Interviewer: What chemical problem does this site on the Deinococcus head-tail adaptor protein pose? The target sequence is: MTSVATVIDLVPGAVGVLGEPTAPSWAPREGTLPCASFPISRQGLERAQLLKVTATREVFLNPIPLNPSTTRLNVDGTTYAVKDSREWPQVTVVLAEEVN

The starting minibinder, 91 residues long, is: NSENLSEEEAEKLGEIAYKLLDAFNEVIDLFESGELSKDEAIDKVLDKALSIIEEAKKLAESLGYSDAFVREAINFVNFLYLGALTYLASQ

In silico complex, binder last:
């Protein structure tokens, strides 16, 4: 049974009526992606340690470029920060941490 | 697909996931270098997927893992296999 993910991007705010910048917001992309999600493995923890990030989940997605600084994932109703994203020809592997 | 796996089962599932990823990457590397045709690579990724499923079943029997572990392992292998098949078919 495959989970589903929604990609959420940090998008710039609209300009105000005077042309000033406004606050950015997190906006979900259209559609969902099948994914496989499970608690972070030892291999994932070793990579998180190497990168000096904290992660509690691994999420495998169909190949998709993700930028950790501007991307979150909602997996089955829970929103995660993307702490690392590795792309292979057949899969993208994400190290993720729940957003508080 | 739930949070019902024990910590040991989840760790083993992660080991299986990376083992299969490495196996598929090996086949895909041989395809991209020209050593395997598309059809040969497709056959080999299927063989790797079936082999890993059998390994997961035997491991679960040996270690007393739950039916949920076997289901999650099969689901993961199918997910990754379809990704590899999709990539190869598009080439």
């Amino acid at each position: 049974m495959t989970s589903v993910a929604t990609v959420i991007d940090l998008v710039p705010g609209a300009v105000g009526v005077l042309g000033e910048p406004t606050a950015p917001s997190w906006a979900p992309r259209e559609g969902t992606l099948p994914c496989a999600s499970f608690p972070i493995s030892r291999q994932g923890l070793e990579r998180a340690q190497l990168l000096k990030v904290t992660a509690t989940r691994e999420v495998f997605l169909n190949p998709i470029p993700l930028n950790p600084s501007t991307t979150r994932l909602n997996v089955d109703g829970t929103t995660y920060a993307v702490k690392d994203s590795r792309e292979w020809p057949q899969v993208t592997v994400v190290l993720a941490e729940e957003v508080n | 697909n739930s949070e019902n796996l024990s910590e040991e089962e989840a760790e083993k599932l992660g080991e299986i996931a990376y083992k299969l990823l490495d196996a598929f990457n090996e086949v895909i590397d041989l395809f991209e270098s020209g050593e395997l045709s598309k059809d040969e690579a497709i056959d080999k990724v299927l063989d790797k997927a079936l082999s890993i499923i059998e390994e997961a079943k035997k491991l679960a029997e040996s270690l007393g893992y739950s039916d949920a572990f076997v289901r999650e392992a099969i689901n993961f292998v199918n997910f990754l296999y379809l990704g590899a098949l999709t990539y190869l078919a598009s080439q």

Designer: Its helices must cover aromatic side chains on the target's strands while accommodating the polar groups around them. Every structure and outcome here is computed, with no assay behind it.

Interviewer: Suppose the binder carries G14V and F24M. Is it poorer?

Designer: No, it is predicted to be better, so both stay. In helix 1, Gly14 only grazes target Phe38 and Ser41, whereas valine packs against them and Phe60, plausibly filling a gap. Met24 also settles against target Gln90, so neither replacement earns sole credit.

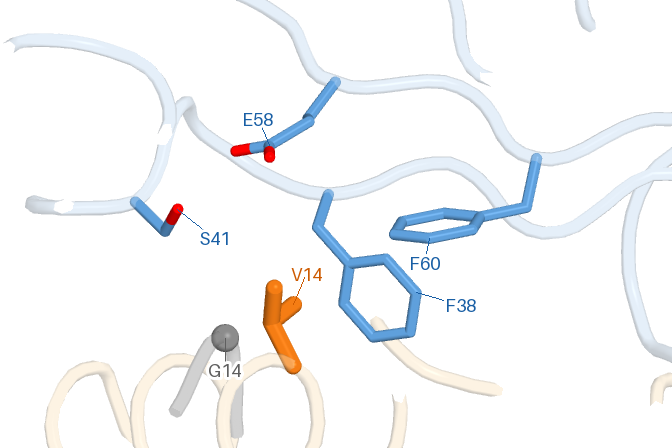
G14V beside target Phe38, Ser41 and Phe60, with the old residue gray, the new orange and the target blue. In every panel, a dashed line is a polar contact in that particular model; the text goes by what most predictions agree on, which may be fewer bonds.

Interviewer: Do E11A and A84I leave binding better or worse?

Designer: Far worse, as modelled, and both are dropped. Ile84 gains packing on target Gln90, but Ala11 gives up glutamate's contact with target Ser41 and hydrogen bond to the Arg42 backbone. That polar anchor may matter more.

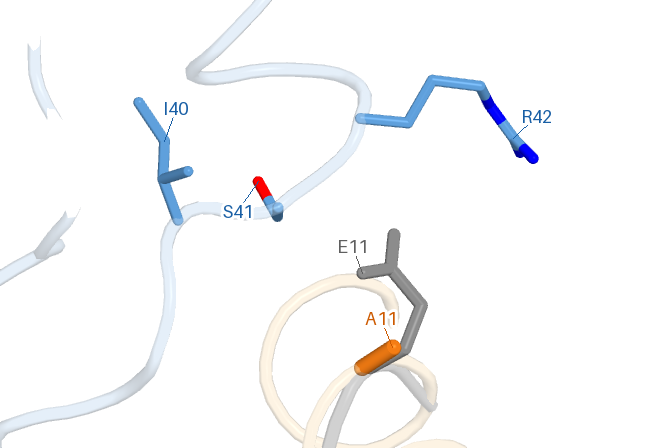
E11A beside target Ile40, Ser41 and Arg42.

Interviewer: Where do E72R, F79R and G83N land relative to the best design so far?

Designer: On par in the prediction, and none is kept. In helix 3, Arg79 trades phenylalanine's broad packing for target Met1 alone. Arg72 meets target Thr2, and Asn83 hydrogen-bonds to target Asn62 and the Gln90 backbone, perhaps compensating.

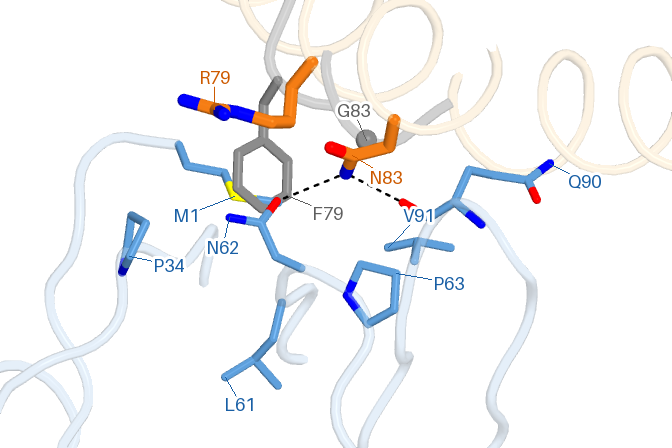
F79R and G83N among target Met1, Pro34, Asn62 and Gln90.

Interviewer: Would S2N with V14G make a poorer binder?

Designer: Yes, predicted binding falls, so neither stays. Asn2 keeps serine's hydrogen bond to the target's Ser37 backbone, but Gly14 surrenders valine's packing. Together with the first round, this suggests position 14 needs some nonpolar bulk.

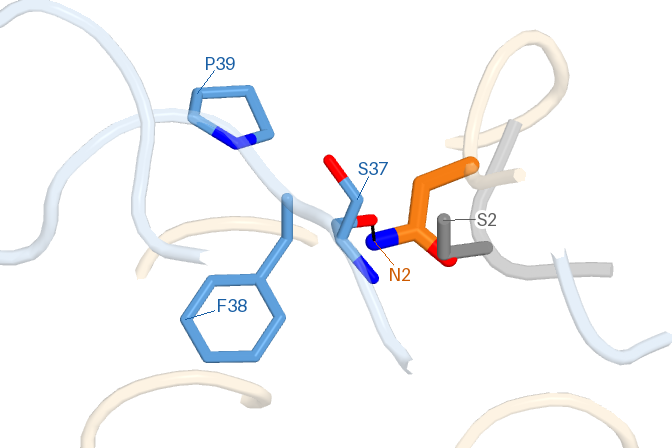
S2N beside target Ser37, Phe38 and Pro39.

Interviewer: Tell me whether L13V and I28T help or hurt.

Designer: They hurt predicted binding and are discarded. Val13 still reaches target Phe38, while the smaller, more polar Thr28 only brushes target Pro89. Losing isoleucine's fit against that ring is a possible cause.

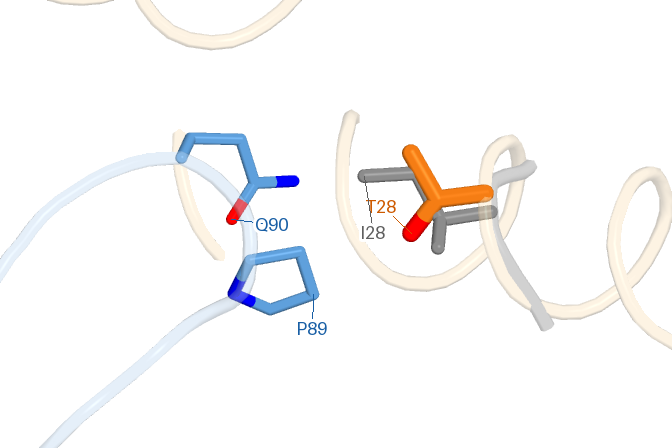
I28T beside target Pro89 and Gln90.

Interviewer: Where does a variant with E3Y, M24Q and N75S land?

Designer: Above the best design so far, by prediction, and all are kept. Glu3 has no stable partner, whereas Tyr3 packs against and hydrogen-bonds to target Asp76, possibly also relieving charge repulsion. Gln24 adds an amide hydrogen bond to target Gln90. Ser75 makes little contact.

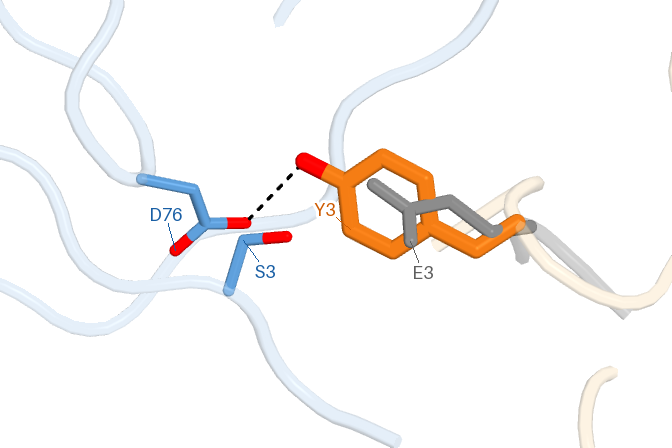
E3Y beside target Ser3 and Asp76.

Interviewer: Suppose A10F and L21D are present. Does binding suffer?

Designer: Yes, severely in the prediction, and both are rejected. No reliable bound arrangement emerges, so the new contacts are unknown. Leu21 normally rests against target Trp88, Gln90 and Val91, where burying a charge would probably be costly.

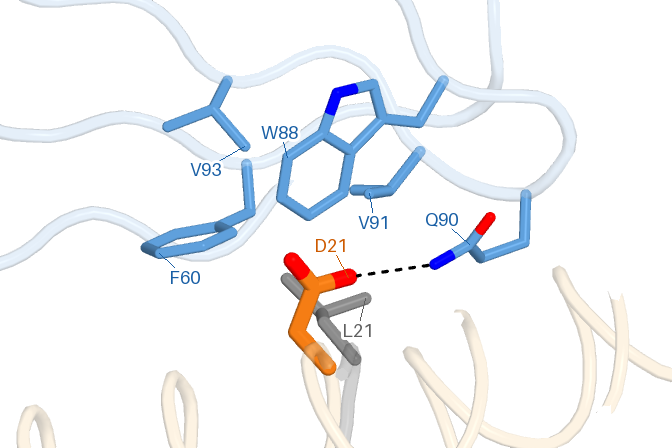
L21D near target Trp88, Gln90 and Val91.

Interviewer: Is L21D with E72G better or worse than the best design so far?

Designer: Far worse, as computed, so neither stays. The binder's placement is again uncertain. Glycine removes the side chain that hydrogen-bonds to the target's Met1 backbone, but the recurring Asp21 is the likelier culprit.

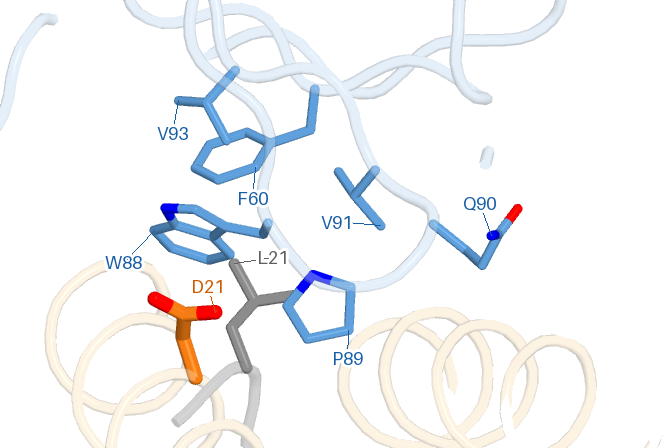
L21D near target Phe60, Trp88, Pro89 and Val91.

Interviewer: Where do L13V and Y87I fall?

Designer: Below the best design so far in predicted binding, and both are dropped. Val13 retains target Phe38, and Ile87 retains target Pro89 while adding Gln90. Elsewhere, binder Phe79 loses target Phe60. The contacts give no clear explanation, though L13V has now accompanied two declines.

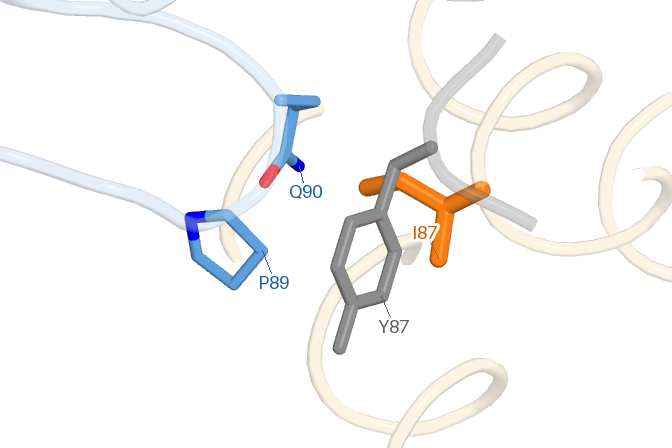
Y87I beside target Pro89 and Gln90.

Interviewer: Would E11D, Y18R and F79G weaken the binder?

Designer: Yes, greatly, as modelled, and none is kept. There is no dependable pose to inspect. The replacements shorten Glu11, remove Tyr18's ring from target Gln43, Glu58 and Phe60, and erase Phe79's packing. Any of these could contribute.

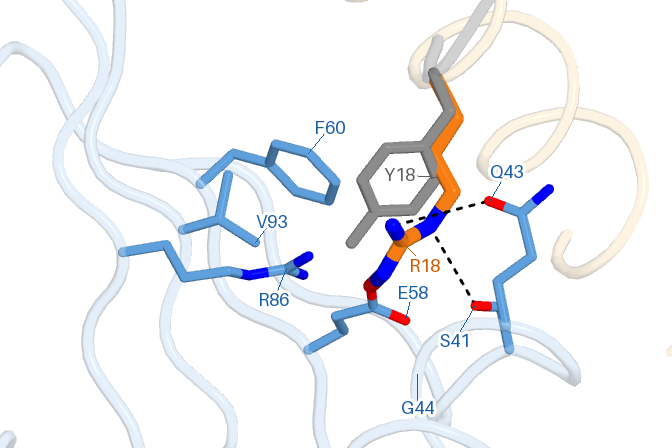
Y18R near target Gln43, Glu58, Phe60 and Arg86.

Interviewer: Do N1S and T86N leave it better or worse?

Designer: Better, by prediction, and both carry forward. Like asparagine, Ser1 hydrogen-bonds to target Met1 and Ser3, but it adds bonds to the Ser3 and Ser37 backbones. Position 86 makes no steady contact either way, so a closer fit at the terminus seems the likelier reason.

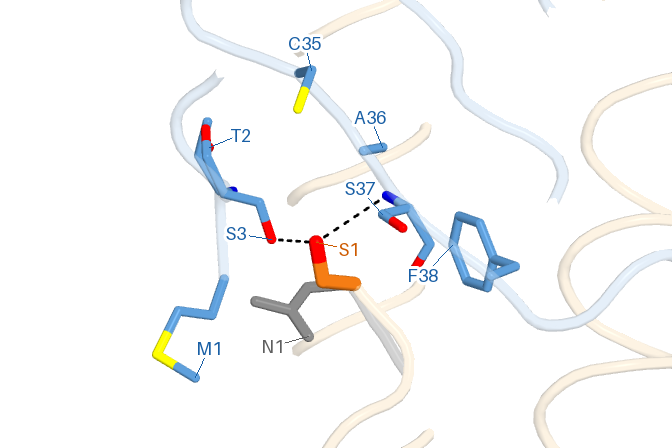
N1S among target Met1, Ser3 and Ser37.

Interviewer: Where does the F76D and F79L variant land?

Designer: Far below the best design so far, as computed, so it is discarded. Asp76 loses target Phe60, and Leu79 loses target Leu61 and Asn62. Placing a carboxylate against the target's nonpolar Ala36 and Phe38 probably compounds the lost packing.

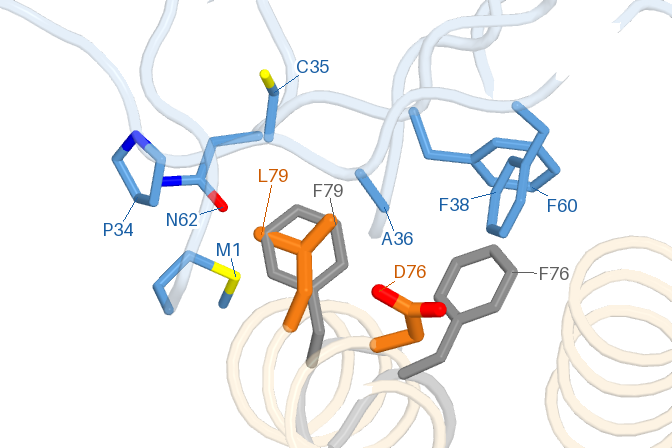
F76D and F79L near target Pro34, Ala36, Phe38 and Phe60.

Interviewer: Suppose it has S62K, F76L and Y87A. Is it poorer?

Designer: No, predicted binding is about equal, and none is adopted. Leu76 holds only target Phe38, Ala87 still meets target Pro89, and position 62 stays off the interface. Position 76 may tolerate shrinking if it remains nonpolar.

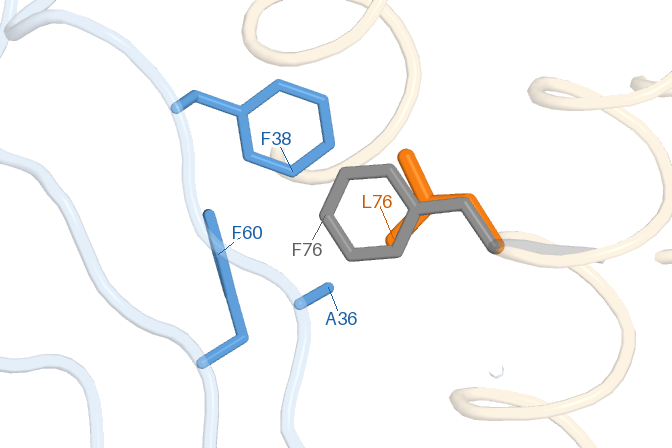
F76L beside target Ala36, Phe38 and Phe60.

Interviewer: Tell me whether Y3E and Y18E improve or worsen binding.

Designer: They worsen it in the prediction, so both tyrosines stay. Glu3 loses target Asp76. Glu18 forms a salt bridge with target Arg86, but abandons Phe60 and sits near the like-charged Glu58, which may outweigh that gain.

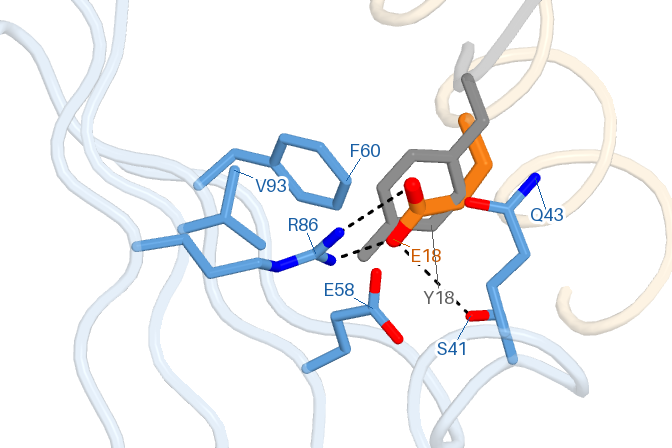
Y18E among target Gln43, Glu58, Phe60 and Arg86.

Interviewer: Where do L80I and Y87A place the design?

Designer: Above the best design so far, as modelled, and both are kept. Position 80 shifts its packing from target Val91 to Gln90, while Ala87 retains target Pro89. Binder Asp22 gains target Trp88, and binder Leu21's backbone bonds to target Gln90. The pair may seat this target loop better.

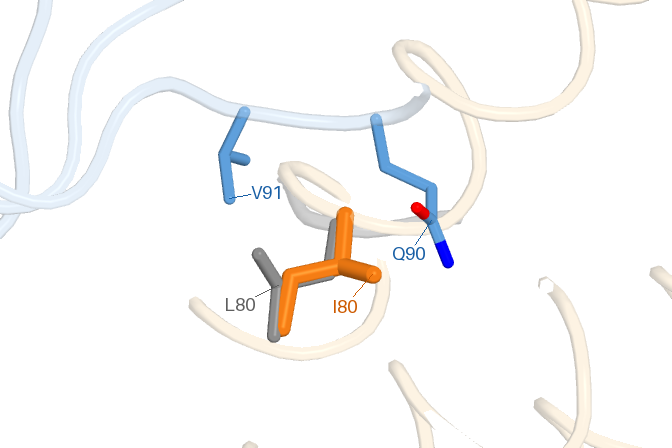
L80I beside target Gln90 and Val91.

Interviewer: Would A10E with I80A make a poorer binder?

Designer: Yes, a much poorer one by prediction, and neither stays. Glu10 gains packing on target Pro89's distant counterpart, Pro39, but Ala80 scarcely reaches target Gln90, and binder Ser1 loses its hydrogen bonds. Alanine may be too small for position 80.

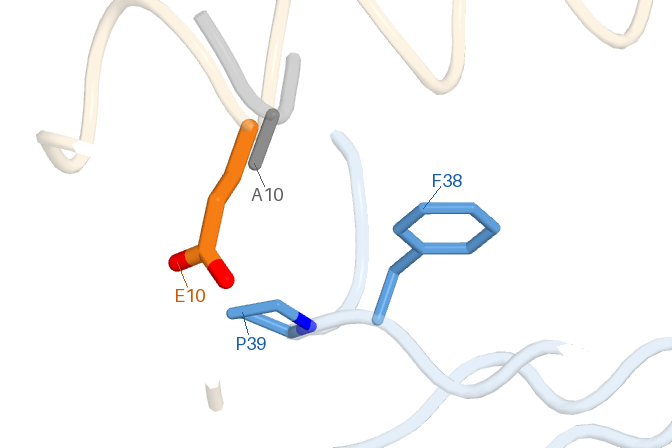
A10E beside target Phe38 and Pro39.

Interviewer: Do S2N, N25D and V45A leave binding better or worse?

Designer: Far worse, as computed, and all are rejected. Asn2 bonds to target Thr2 instead of pairing with the Ser37 backbone, and binder Ser1 loses its bonds, suggesting a displaced terminus. Asp25 exchanges packing on target Pro89 for a hydrogen bond to Trp88. Position 45 has no steady target contact.

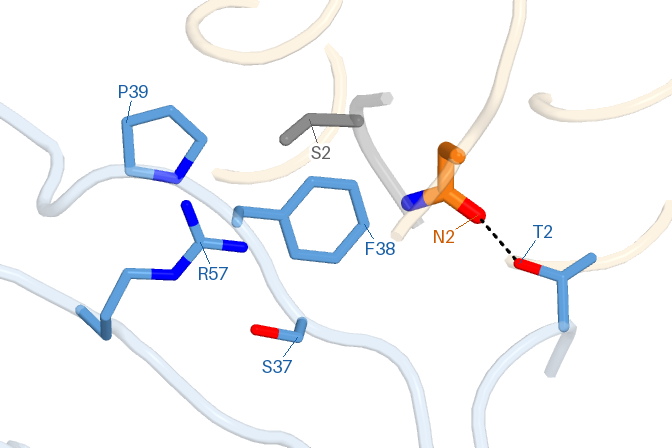
S2N near target Thr2, Ser37 and Phe38.

Interviewer: Which design is best overall?

Designer: The one carrying N1S, E3Y, G14V, F24Q, N75S, L80I, T86N and Y87A. It is predicted to bind far better than the start, with a confidently modelled interface. Its sequence is: SSYNLSEEEAEKLVEIAYKLLDAQNEVIDLFESGELSKDEAIDKVLDKALSIIEEAKKLAESLGYSDAFVREAISFVNFIYLGALNALASQ

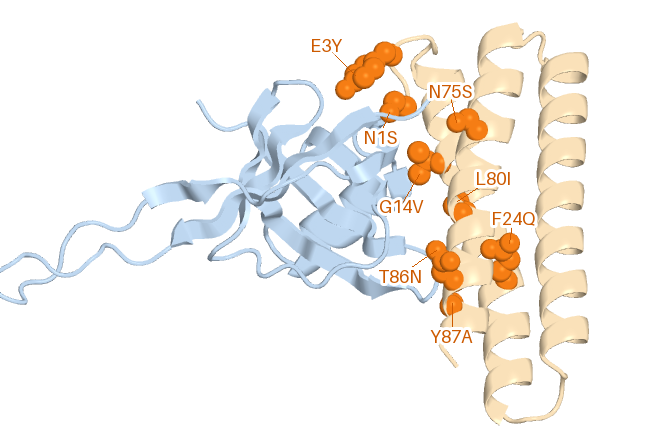
The final complex, with the target pale blue, the binder pale orange and side chains that differ from the start as orange spheres.

Interviewer: What does this target want from a binder?

Designer: The predictions favor a nonpolar center, with binder Val14, Tyr18, Phe76 and Phe79 covering the target's Phe38 and Phe60 patch. Around target Trp88 to Val91, they favor aliphatic bulk at binder Leu21, Ile28 and Ile80, while alanine suffices at 87.

At the rim they favor hydrogen bonds: small serines at binder positions 1 and 2 against the target backbone, Tyr3 to target Asp76, Glu11 to the target's Arg42 backbone, and Gln24 to target Gln90. Because replacements come in groups, each preference is an inference. The predictions argue against acidic side chains at binder positions 18, 21 and 76, asparagine at 2, and stripping the bulk from 14 or 80.